Substitutions in an antibody Fv against a cupin domain

The target is a cupin type-2 domain-containing protein: MSDVQTETLADLSGEPHATVFADGPRTVRLSLAAGESLPEHDHPGVDVLLVGLGGHLTVELDGEPHDLRDGDVLRVAGEHRIEPRAREDSTALVVLAPREGDDA

The starting Fv, numbered sequentially along each chain: VH: QVQLVQSGAEVKKPGASVKVSCKASGYTFTDYAINWVRQAPGQGLEWMGEIILFNGSTYYDEKFQGRVTMTRDTSISTAYMELSRLRSDDTAVYYCARGPEFEPLTLDYWGQGTTVTVSS VL: DIQMTQSPSFLSASVGDRVTITCRASQSISYFLAWYQQKPEKAPKRLIYKTSILDSGVPSRFSGSGSGTEFTLTISSLQPEDFATYYCQQAHRNKYTFGQGTKLEIK

Predicted structure:
């Protein structure tokens, strides 16, 4: 495959989000310090995949808490309201996945 | 350095439409959102809506739903706001402003503003 | 929807004065509040985000504090260039909301 792209997450700069891949699919590293959170938001039109890379995030989905630790994976339709909160210094990978049949 | 440069002033009649452009430079356009905020003479700031430049998703304030359309052309790093069925109380300065893509938080860079005057 | 109320709407003060402007949210917004300065016929300029973090180039006489529903912008010693209109702003559920503004004029 001639279009292989690799990134080393630890080398990226940017907080709370560092771009990993700009598209195909949109992928970012989320970093929050202990006690930090992001405002409630959503991502309509995509599915959201969160992969815990370190620490402990509590991800509220429509107000319902879901824990994300190292190695945990969470997938949710982007229309749900998302509010991540870090219980300790935390990192996660966030992938905005196109829905099947939405790619033109 | 980050810049948002808007199209020039417009004078319109009631019932017409206006389309304002906002050309971004100095950053990766699709890493952010563009917001549109207007200000009537002597009044405060009124948020109109947001376009997520990655996928074109829009969020419109209820007041403008049905009259506003926000679009973008990623090939020229330009966002557009079109307001239809103009009324005299749509006379305002219209700003574009940059915000985060993933979650709304704050607007760090603003365009210079575009004056739209609606008069009979 | 969250409503943002600034007080006072109008403030007259002298160069050298300490000024405090208050912003109240109708429900908790944690610490996600920004302050903007706008001079006549100019675009707003962000001064502070996340309640208390000063933007690059903003003089240290500006400070912000608060959490939850009550927030303040303080200018410790007014300068002639500080006479402007100030707006608070929050974001929630993909909507941005501004306070109605506080016009700060020379006494």
């Amino acid at each position: 495959m001639s279009d292989v792209q690799t990134e080393t997450l630890a080398d990226l700069s940017g907080e709370p989000h560092a771009t990993v891949f700009a598209d195909g699919p949109r992928t970012v590293r989320l970093s929050l310090a202990a006690g930090e959170s992001l405002p409630e938001h959503d991502h309509p039109g995509v599915d959201v995949l969160l992969v815990g890379l370190g620490g402990h995030l509590t991800v509220e989905l429509d107000g319902e808490p879901h824990d994300l630790r190292d190695g945990d994976v969470l997938r949710v339709a982007g229309e749900h309201r998302i509010e991540p909160r870090a219980r300790e210094d935390s990192t996660a990978l966030v992938v905005l996945a196109p829905r099947e049949g939405d790619d033109a | 350095q980050v810049q948002l440069v808007q199209s020039g002033a417009e004078v319109k009649k009631p019932g017409a439409s206006v389309k304002v452009s906002c050309k971004a430079s100095g950053y990766t356009f699709t890493d952010y959102a563009i917001n549109w905020v207007r200000q009537a003479p002597g009044q405060g700031l009124e948020w109109m809506g947001e376009i997520i430049l990655f996928n074109g998703s829009t969020y419109y304030d209820e007041k403008f739903q049905g009259r506003v359309t926000m679009t973008r052309d990623t090939s020229i790093s330009t966002a557009y706001m079109e307001l239809s069925r103009l009324r005299s109380d749509d006379t305002a300065v219209y700003y574009c402003a940059r915000g985060p893509e993933f979650e709304p938080l704050t607007l760090d860079y603003w365009g210079q503003g575009t004056t739209v005057t609606v008069s009979s | 929807d969250i409503q943002m109320t600034q007080s006072p709407s109008f403030l007259s003060a002298s160069v050298g004065d300490r000024v405090t402007i208050t912003c109240r949210a109708s429900q908790s917004i944690s610490y996600f509040l920004a302050w903007y300065q706008q001079k006549p016929e100019k675009a707003p300029k962000r001064l502070i985000y996340k309640t208390s973090i000063l933007d690059s180039g903003v003089p240290s006489r500006f400070s912000g504090s608060g959490s939850g529903t009550e927030f303040t912008l303080t200018i410790s010693s007014l300068q002639p260039e500080d006479f402007a209109t100030y707006y608070c702003q929050q974001a929630h559920r993909n909507k941005y909301t501004f306070g109605q503004g506080t016009k700060l004029e020379i006494k």

All structures and effects on binding described here are computed, not measured.

1. With VH F102L, VH E103F and VL F32Y, predicted affinity falls sharply from that of the starting design. Originally, VH Phe102 lies against target His17, Arg26, Val28, His43, Val94 and Leu96, VH Glu103 against target Leu38 and His41, and VL Phe32 along target Ser37 to Pro39. The variant cannot be placed reliably, and no one substitution can be blamed.

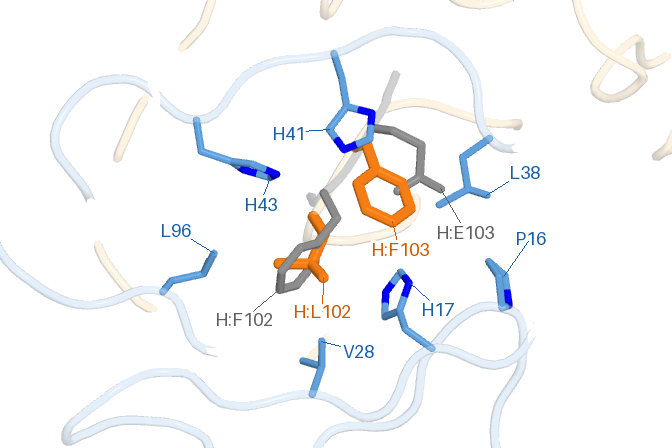
VH F102L and E103F near target His17, Leu38 and His41, with old side chains gray, new ones orange and target residues blue. Here and below, any dashes link polar atoms that lie close in one sampled model; the text goes by what most predictions agree on, which may be fewer bonds.

2. Our model estimates that VH F102Y greatly diminishes binding. No dependable complex emerges, although tyrosine adds only a hydroxyl. That group may be hard to accommodate where the original ring meets target Val28, Val94 and Leu96.

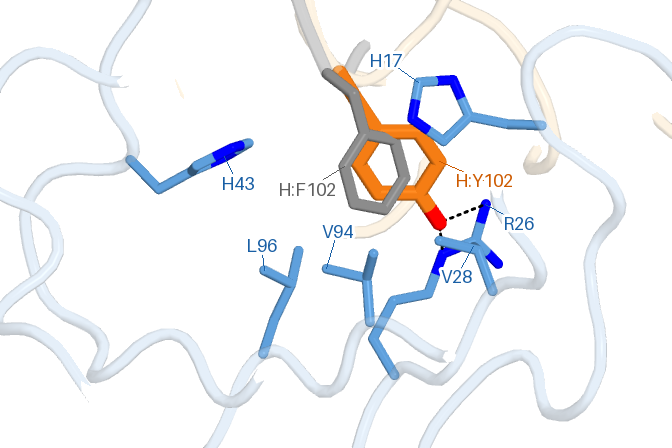
VH F102Y among target His17, Val28, Val94 and Leu96.

3. The variant with VH P104V, VL Y31K and VL R93Q is predicted to bind far worse. VH Pro104 only grazes the target, but VL Tyr31 hydrogen-bonds to the backbone of target Ser37, and VL Arg93 forms a salt bridge with target Glu40. The new arrangement is uncertain; lost polar contacts or a looser CDR-H3 could each contribute.

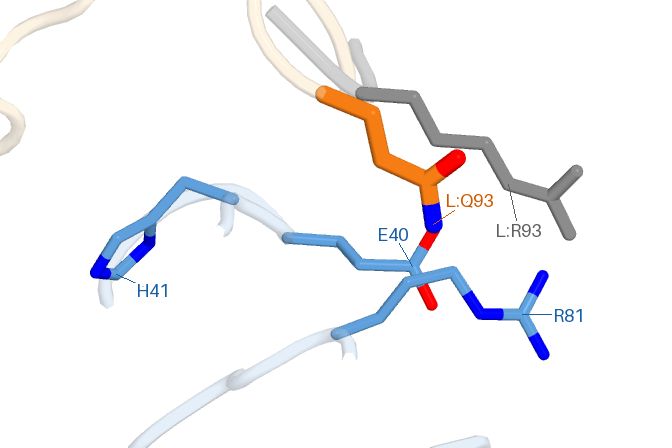
VL R93Q, overlaid on the earlier pose, beside target Glu40, His41 and Arg81.

4. Incorporating VH F102V is expected to reduce affinity. Valine remains hydrophobic but probably covers less of the surface that phenylalanine spans, from target His17 to Leu96. The modelled complex is too uncertain to confirm this.

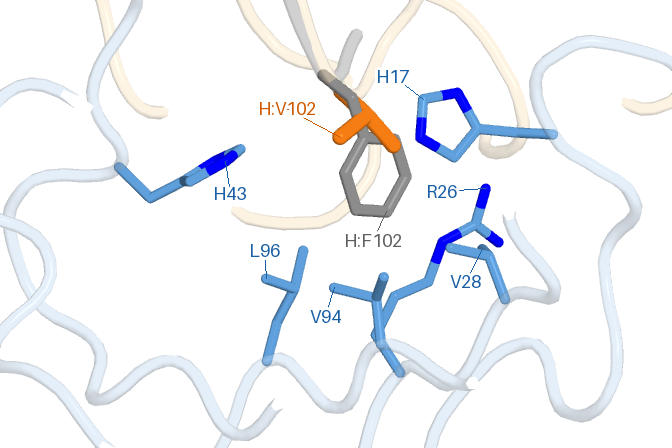
VH F102V with target His17, Val28, His43 and Leu96.

5. After VL R93P, computed affinity drops steeply. VL Arg93 pairs with target Glu40 through both backbone and charge, and rests against target Arg81. Proline removes the charge and the amide hydrogen and may distort the loop, though there is no trustworthy structure to show which matters.

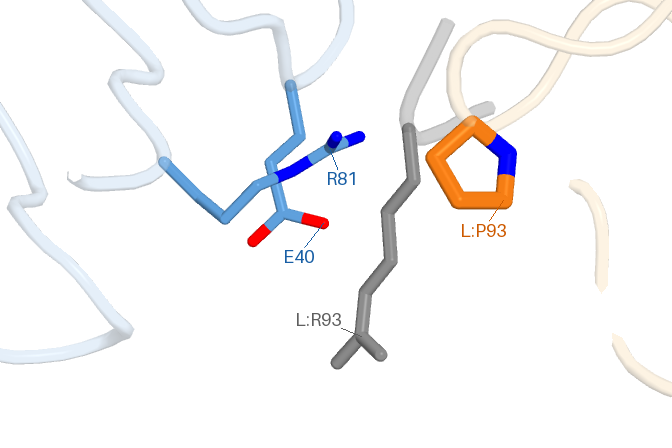
VL R93P beside target Glu40 and Arg81.

6. The model estimates that VH D31N, VL F32L and VL R93K together weaken binding greatly. Lysine keeps its position's positive charge, but asparagine cannot reproduce the salt bridge from VH Asp31 to target Arg26, and leucine removes the ring beside target Leu38. The binding mode is unresolved and the effects cannot be separated.

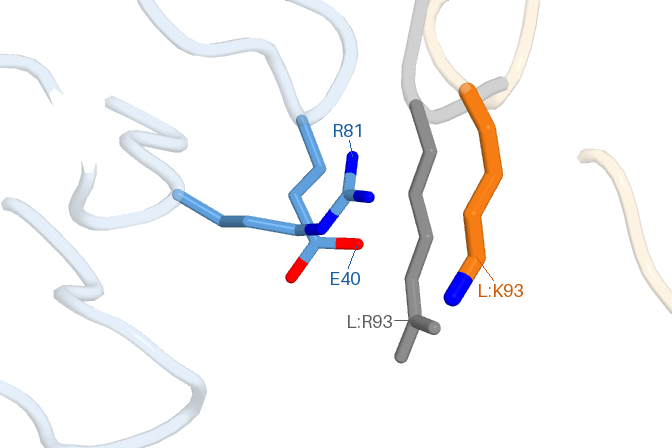
VL R93K with target Glu40 and Arg81.

7. The design carrying VL F32Q, A91L and N94F binds far worse in the prediction. Beforehand, VL Phe32 lies along target Ser37 to Pro39, VL Ala91 just reaches that proline, and VL Asn94 hydrogen-bonds to the backbone of target Asp42. No clear placement results, perhaps because a packing residue becomes polar, a hydrogen-bonding one becomes nonpolar and a small one grows.

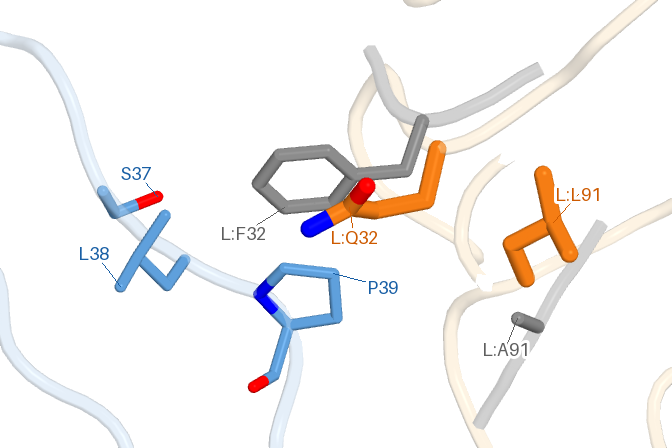
VL F32Q and A91L, overlaid on the earlier pose, along target Ser37, Leu38 and Pro39.

8. Introducing VH E103D, VL Y31V and VL H92F is predicted to cut affinity severely. The substitutions shorten the side chain beside target Leu38 and His41 and remove groups able to hydrogen-bond to target Ser37 and Glu40. What contacts replace these cannot be said with confidence.

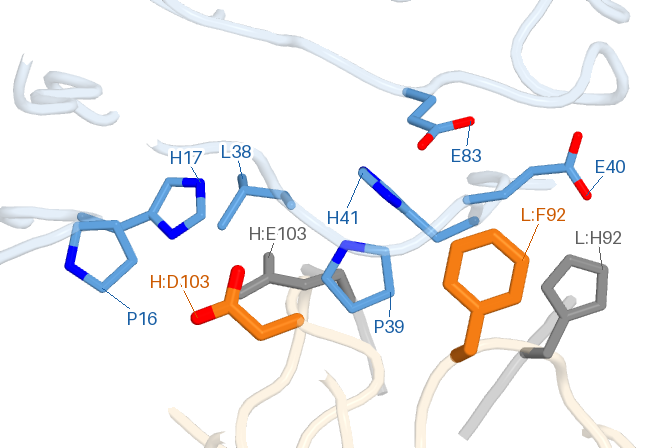
VH E103D and VL H92F, overlaid on the earlier pose, near target Leu38, Glu40 and His41.

9. Following VH F54Q, VH F102K and VL R93T, modelled affinity decreases greatly. Both phenylalanines had touched target Arg26 and Leu96, and threonine gives up the charge that paired with target Glu40. Lysine near target Arg26 may add repulsion, but the variant has no reliable pose.

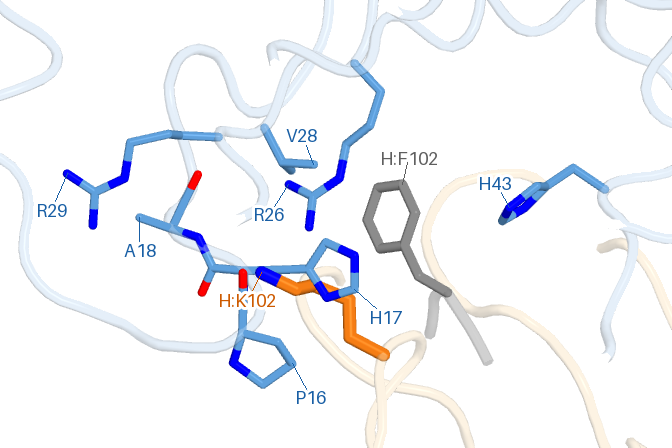
VH F102K, overlaid on the earlier pose, among target His17, Arg26, Val28 and His43.

10. By the model's estimate, VH F102L, VH L105I and VL F32Y strongly diminish binding. VH Leu105 and VL Phe32 originally share target Pro39, and the new contacts are undetermined. Two substitutions recur from design 1, which casts suspicion on them without isolating either. The starting design remains the running best.

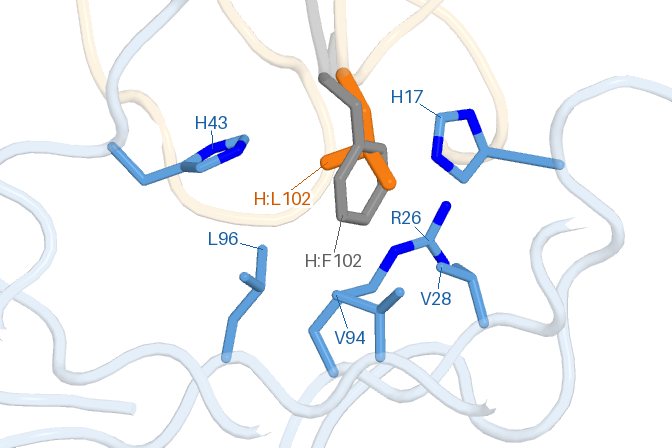
VH F102L with target His17, Val28, Val94 and Leu96.

11. The VH F54W variant is predicted to bind the target better. Tryptophan lies against target Arg26 and Leu96 as phenylalanine did, and its larger ring plausibly covers them more fully. The gain comes despite loss of the backbone hydrogen bond between VL Arg93 and target Glu40. This design becomes the running best.

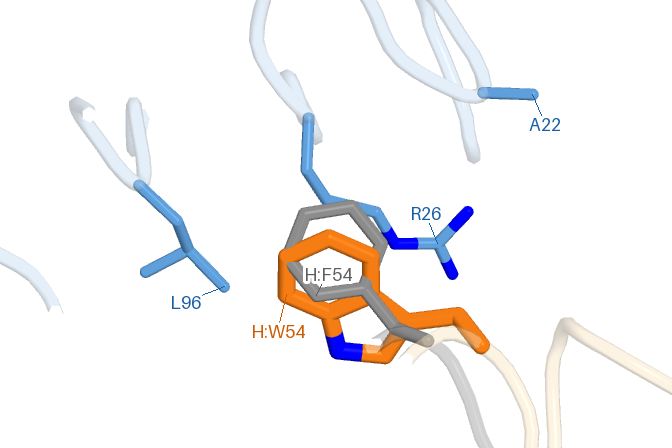
VH F54W beside target Ala22, Arg26 and Leu96.

12. Adding VH S57Y is expected to boost affinity. Serine makes no lasting contact, whereas tyrosine reaches target Pro44. Aromatic rings pack well against proline, which likely explains the gain, and the substitution is carried forward.

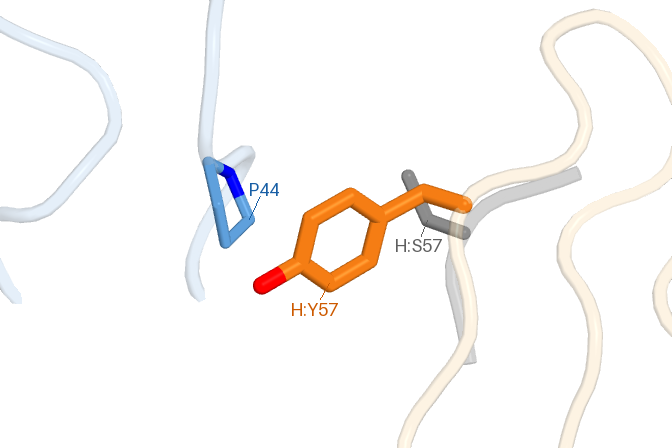
VH S57Y beside target Pro44.

13. With VH E101D, F102V and E103V, predicted affinity rises above that of the running best. VH Asp101 keeps the salt bridge to target Arg26. VH Val102 loses target Leu96 but retains His17, Val28 and His43, and gains a backbone hydrogen bond to the last. VH Val103 meets target Leu38 and His41 without glutamate's charge, though it no longer reaches Pro39. Since VH F102V alone was unfavorable in design 4, its effect may depend on its neighbors or be outweighed by theirs. All three are kept.

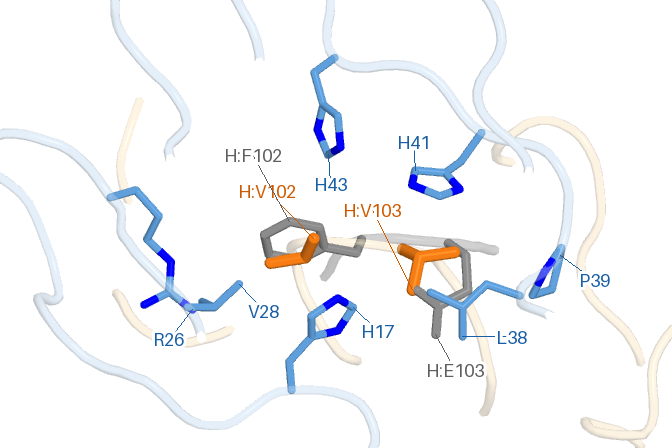
VH F102V and E103V with target His17, Val28, Leu38, His41 and His43.

14. Our model estimates that VH Y57V, VH D101Y and VL R93W diminish binding. VH Val57 still touches target Pro44, VH Tyr101 hydrogen-bonds to target Thr19 and Arg26, and VL Trp93 stays against target Glu40 and Arg81. However, the salt bridges from the latter two positions disappear. That loss, or the smaller side chain at VH 57, may account for the decline.

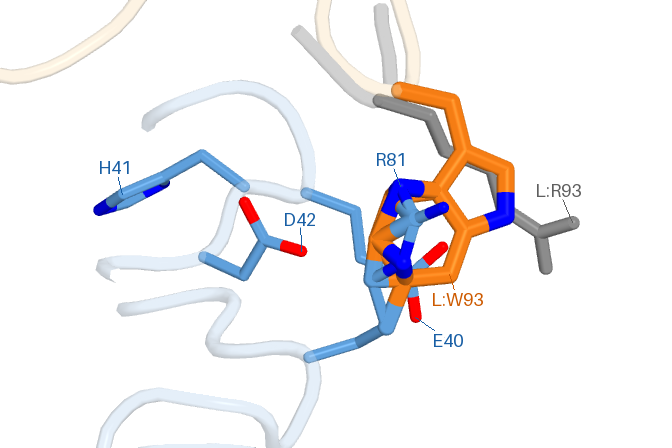
VL R93W near target Glu40, His41, Asp42 and Arg81.

15. The VL R93Y variant is computed to bind about as well as the running best. Tyrosine keeps the backbone hydrogen bond to target Glu40 and forfeits the salt bridge. It also removes a positive charge beside target Arg81 and hydrogen-bonds to that residue and to target Asp42. These changes seem to cancel, and arginine stays.

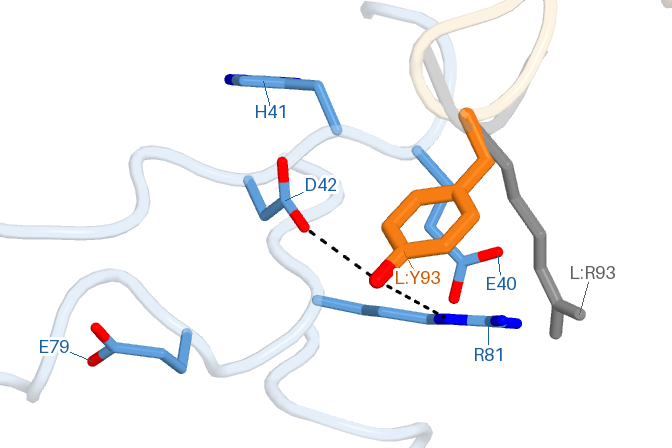
VL R93Y among target Glu40, His41, Asp42 and Arg81.

16. Incorporating VH V102Q is expected to leave affinity essentially unchanged. Glutamine contacts target His17, Val28 and His43 as valine does, without the backbone hydrogen bond. In this version of the loop, the site apparently tolerates a neutral polar side chain. Valine is retained.

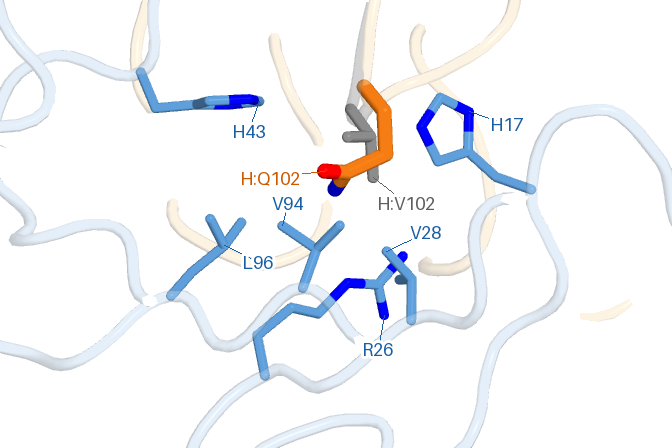
VH V102Q with target His17, Val28 and His43.

17. After VH V103H, predicted affinity falls far below that of the running best. Histidine keeps contact with target Leu38 and His41 and adds His17, so the contacts alone do not explain the loss. A bulky polar ring may be costly to bury here.

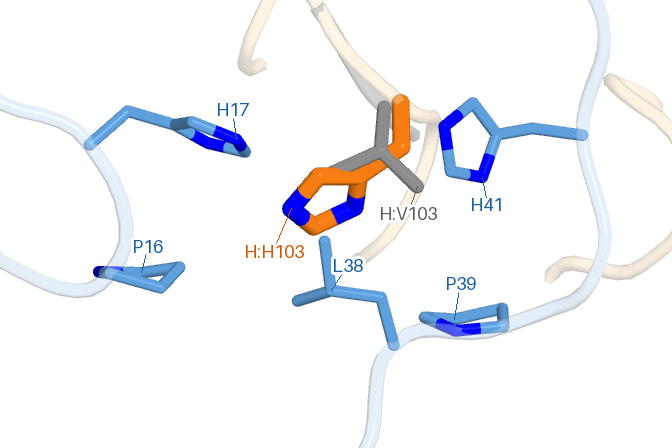
VH V103H near target His17, Leu38 and His41.

The best design overall is design 13, which combines VH F54W, S57Y, E101D, F102V and E103V. Its interface is modelled with confidence, and it is predicted to bind far better than the start.

Its sequence: VH: QVQLVQSGAEVKKPGASVKVSCKASGYTFTDYAINWVRQAPGQGLEWMGEIILWNGYTYYDEKFQGRVTMTRDTSISTAYMELSRLRSDDTAVYYCARGPDVVPLTLDYWGQGTTVTVSS VL: DIQMTQSPSFLSASVGDRVTITCRASQSISYFLAWYQQKPEKAPKRLIYKTSILDSGVPSRFSGSGSGTEFTLTISSLQPEDFATYYCQQAHRNKYTFGQGTKLEIK

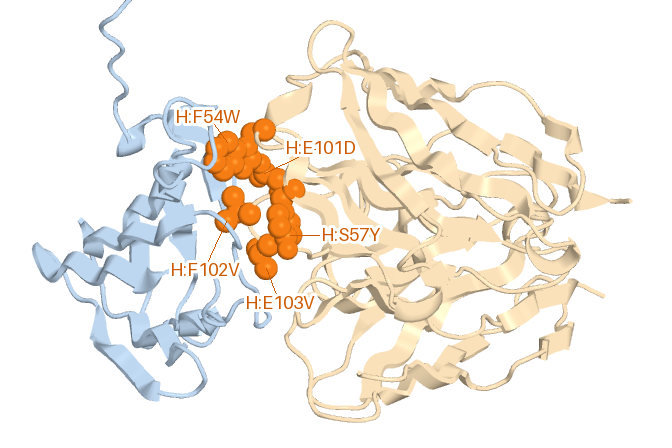
The whole final complex, with the target pale blue, the binder pale orange and side chains that differ from the start as orange spheres.

The predictions favor large aromatic residues in CDR-H2: tryptophan at VH 54 against target Arg26, Val46, Leu96 and Pro98, and tyrosine at VH 57, joining VH Tyr59 on target Pro44. The best design also places acidic residues at VH 31 and 101 to pair with target Arg26. Alongside VH Asp101, compact valines suit VH 102, at target His17, Val28 and His43, and VH 103, at target Leu38 and His41, although these three are supported only as a set. Glutamine serves about as well at VH 102 in that setting, and VL 93 accepts arginine or tyrosine beside target Glu40 and Arg81.

The predictions disfavor proline at VL 93, histidine at VH 103, and tyrosine or valine introduced alone at VH 102 in the starting loop. Combinations that remove several salt bridges, hydrogen bonds or aromatic contacts at once also tend to lower predicted affinity.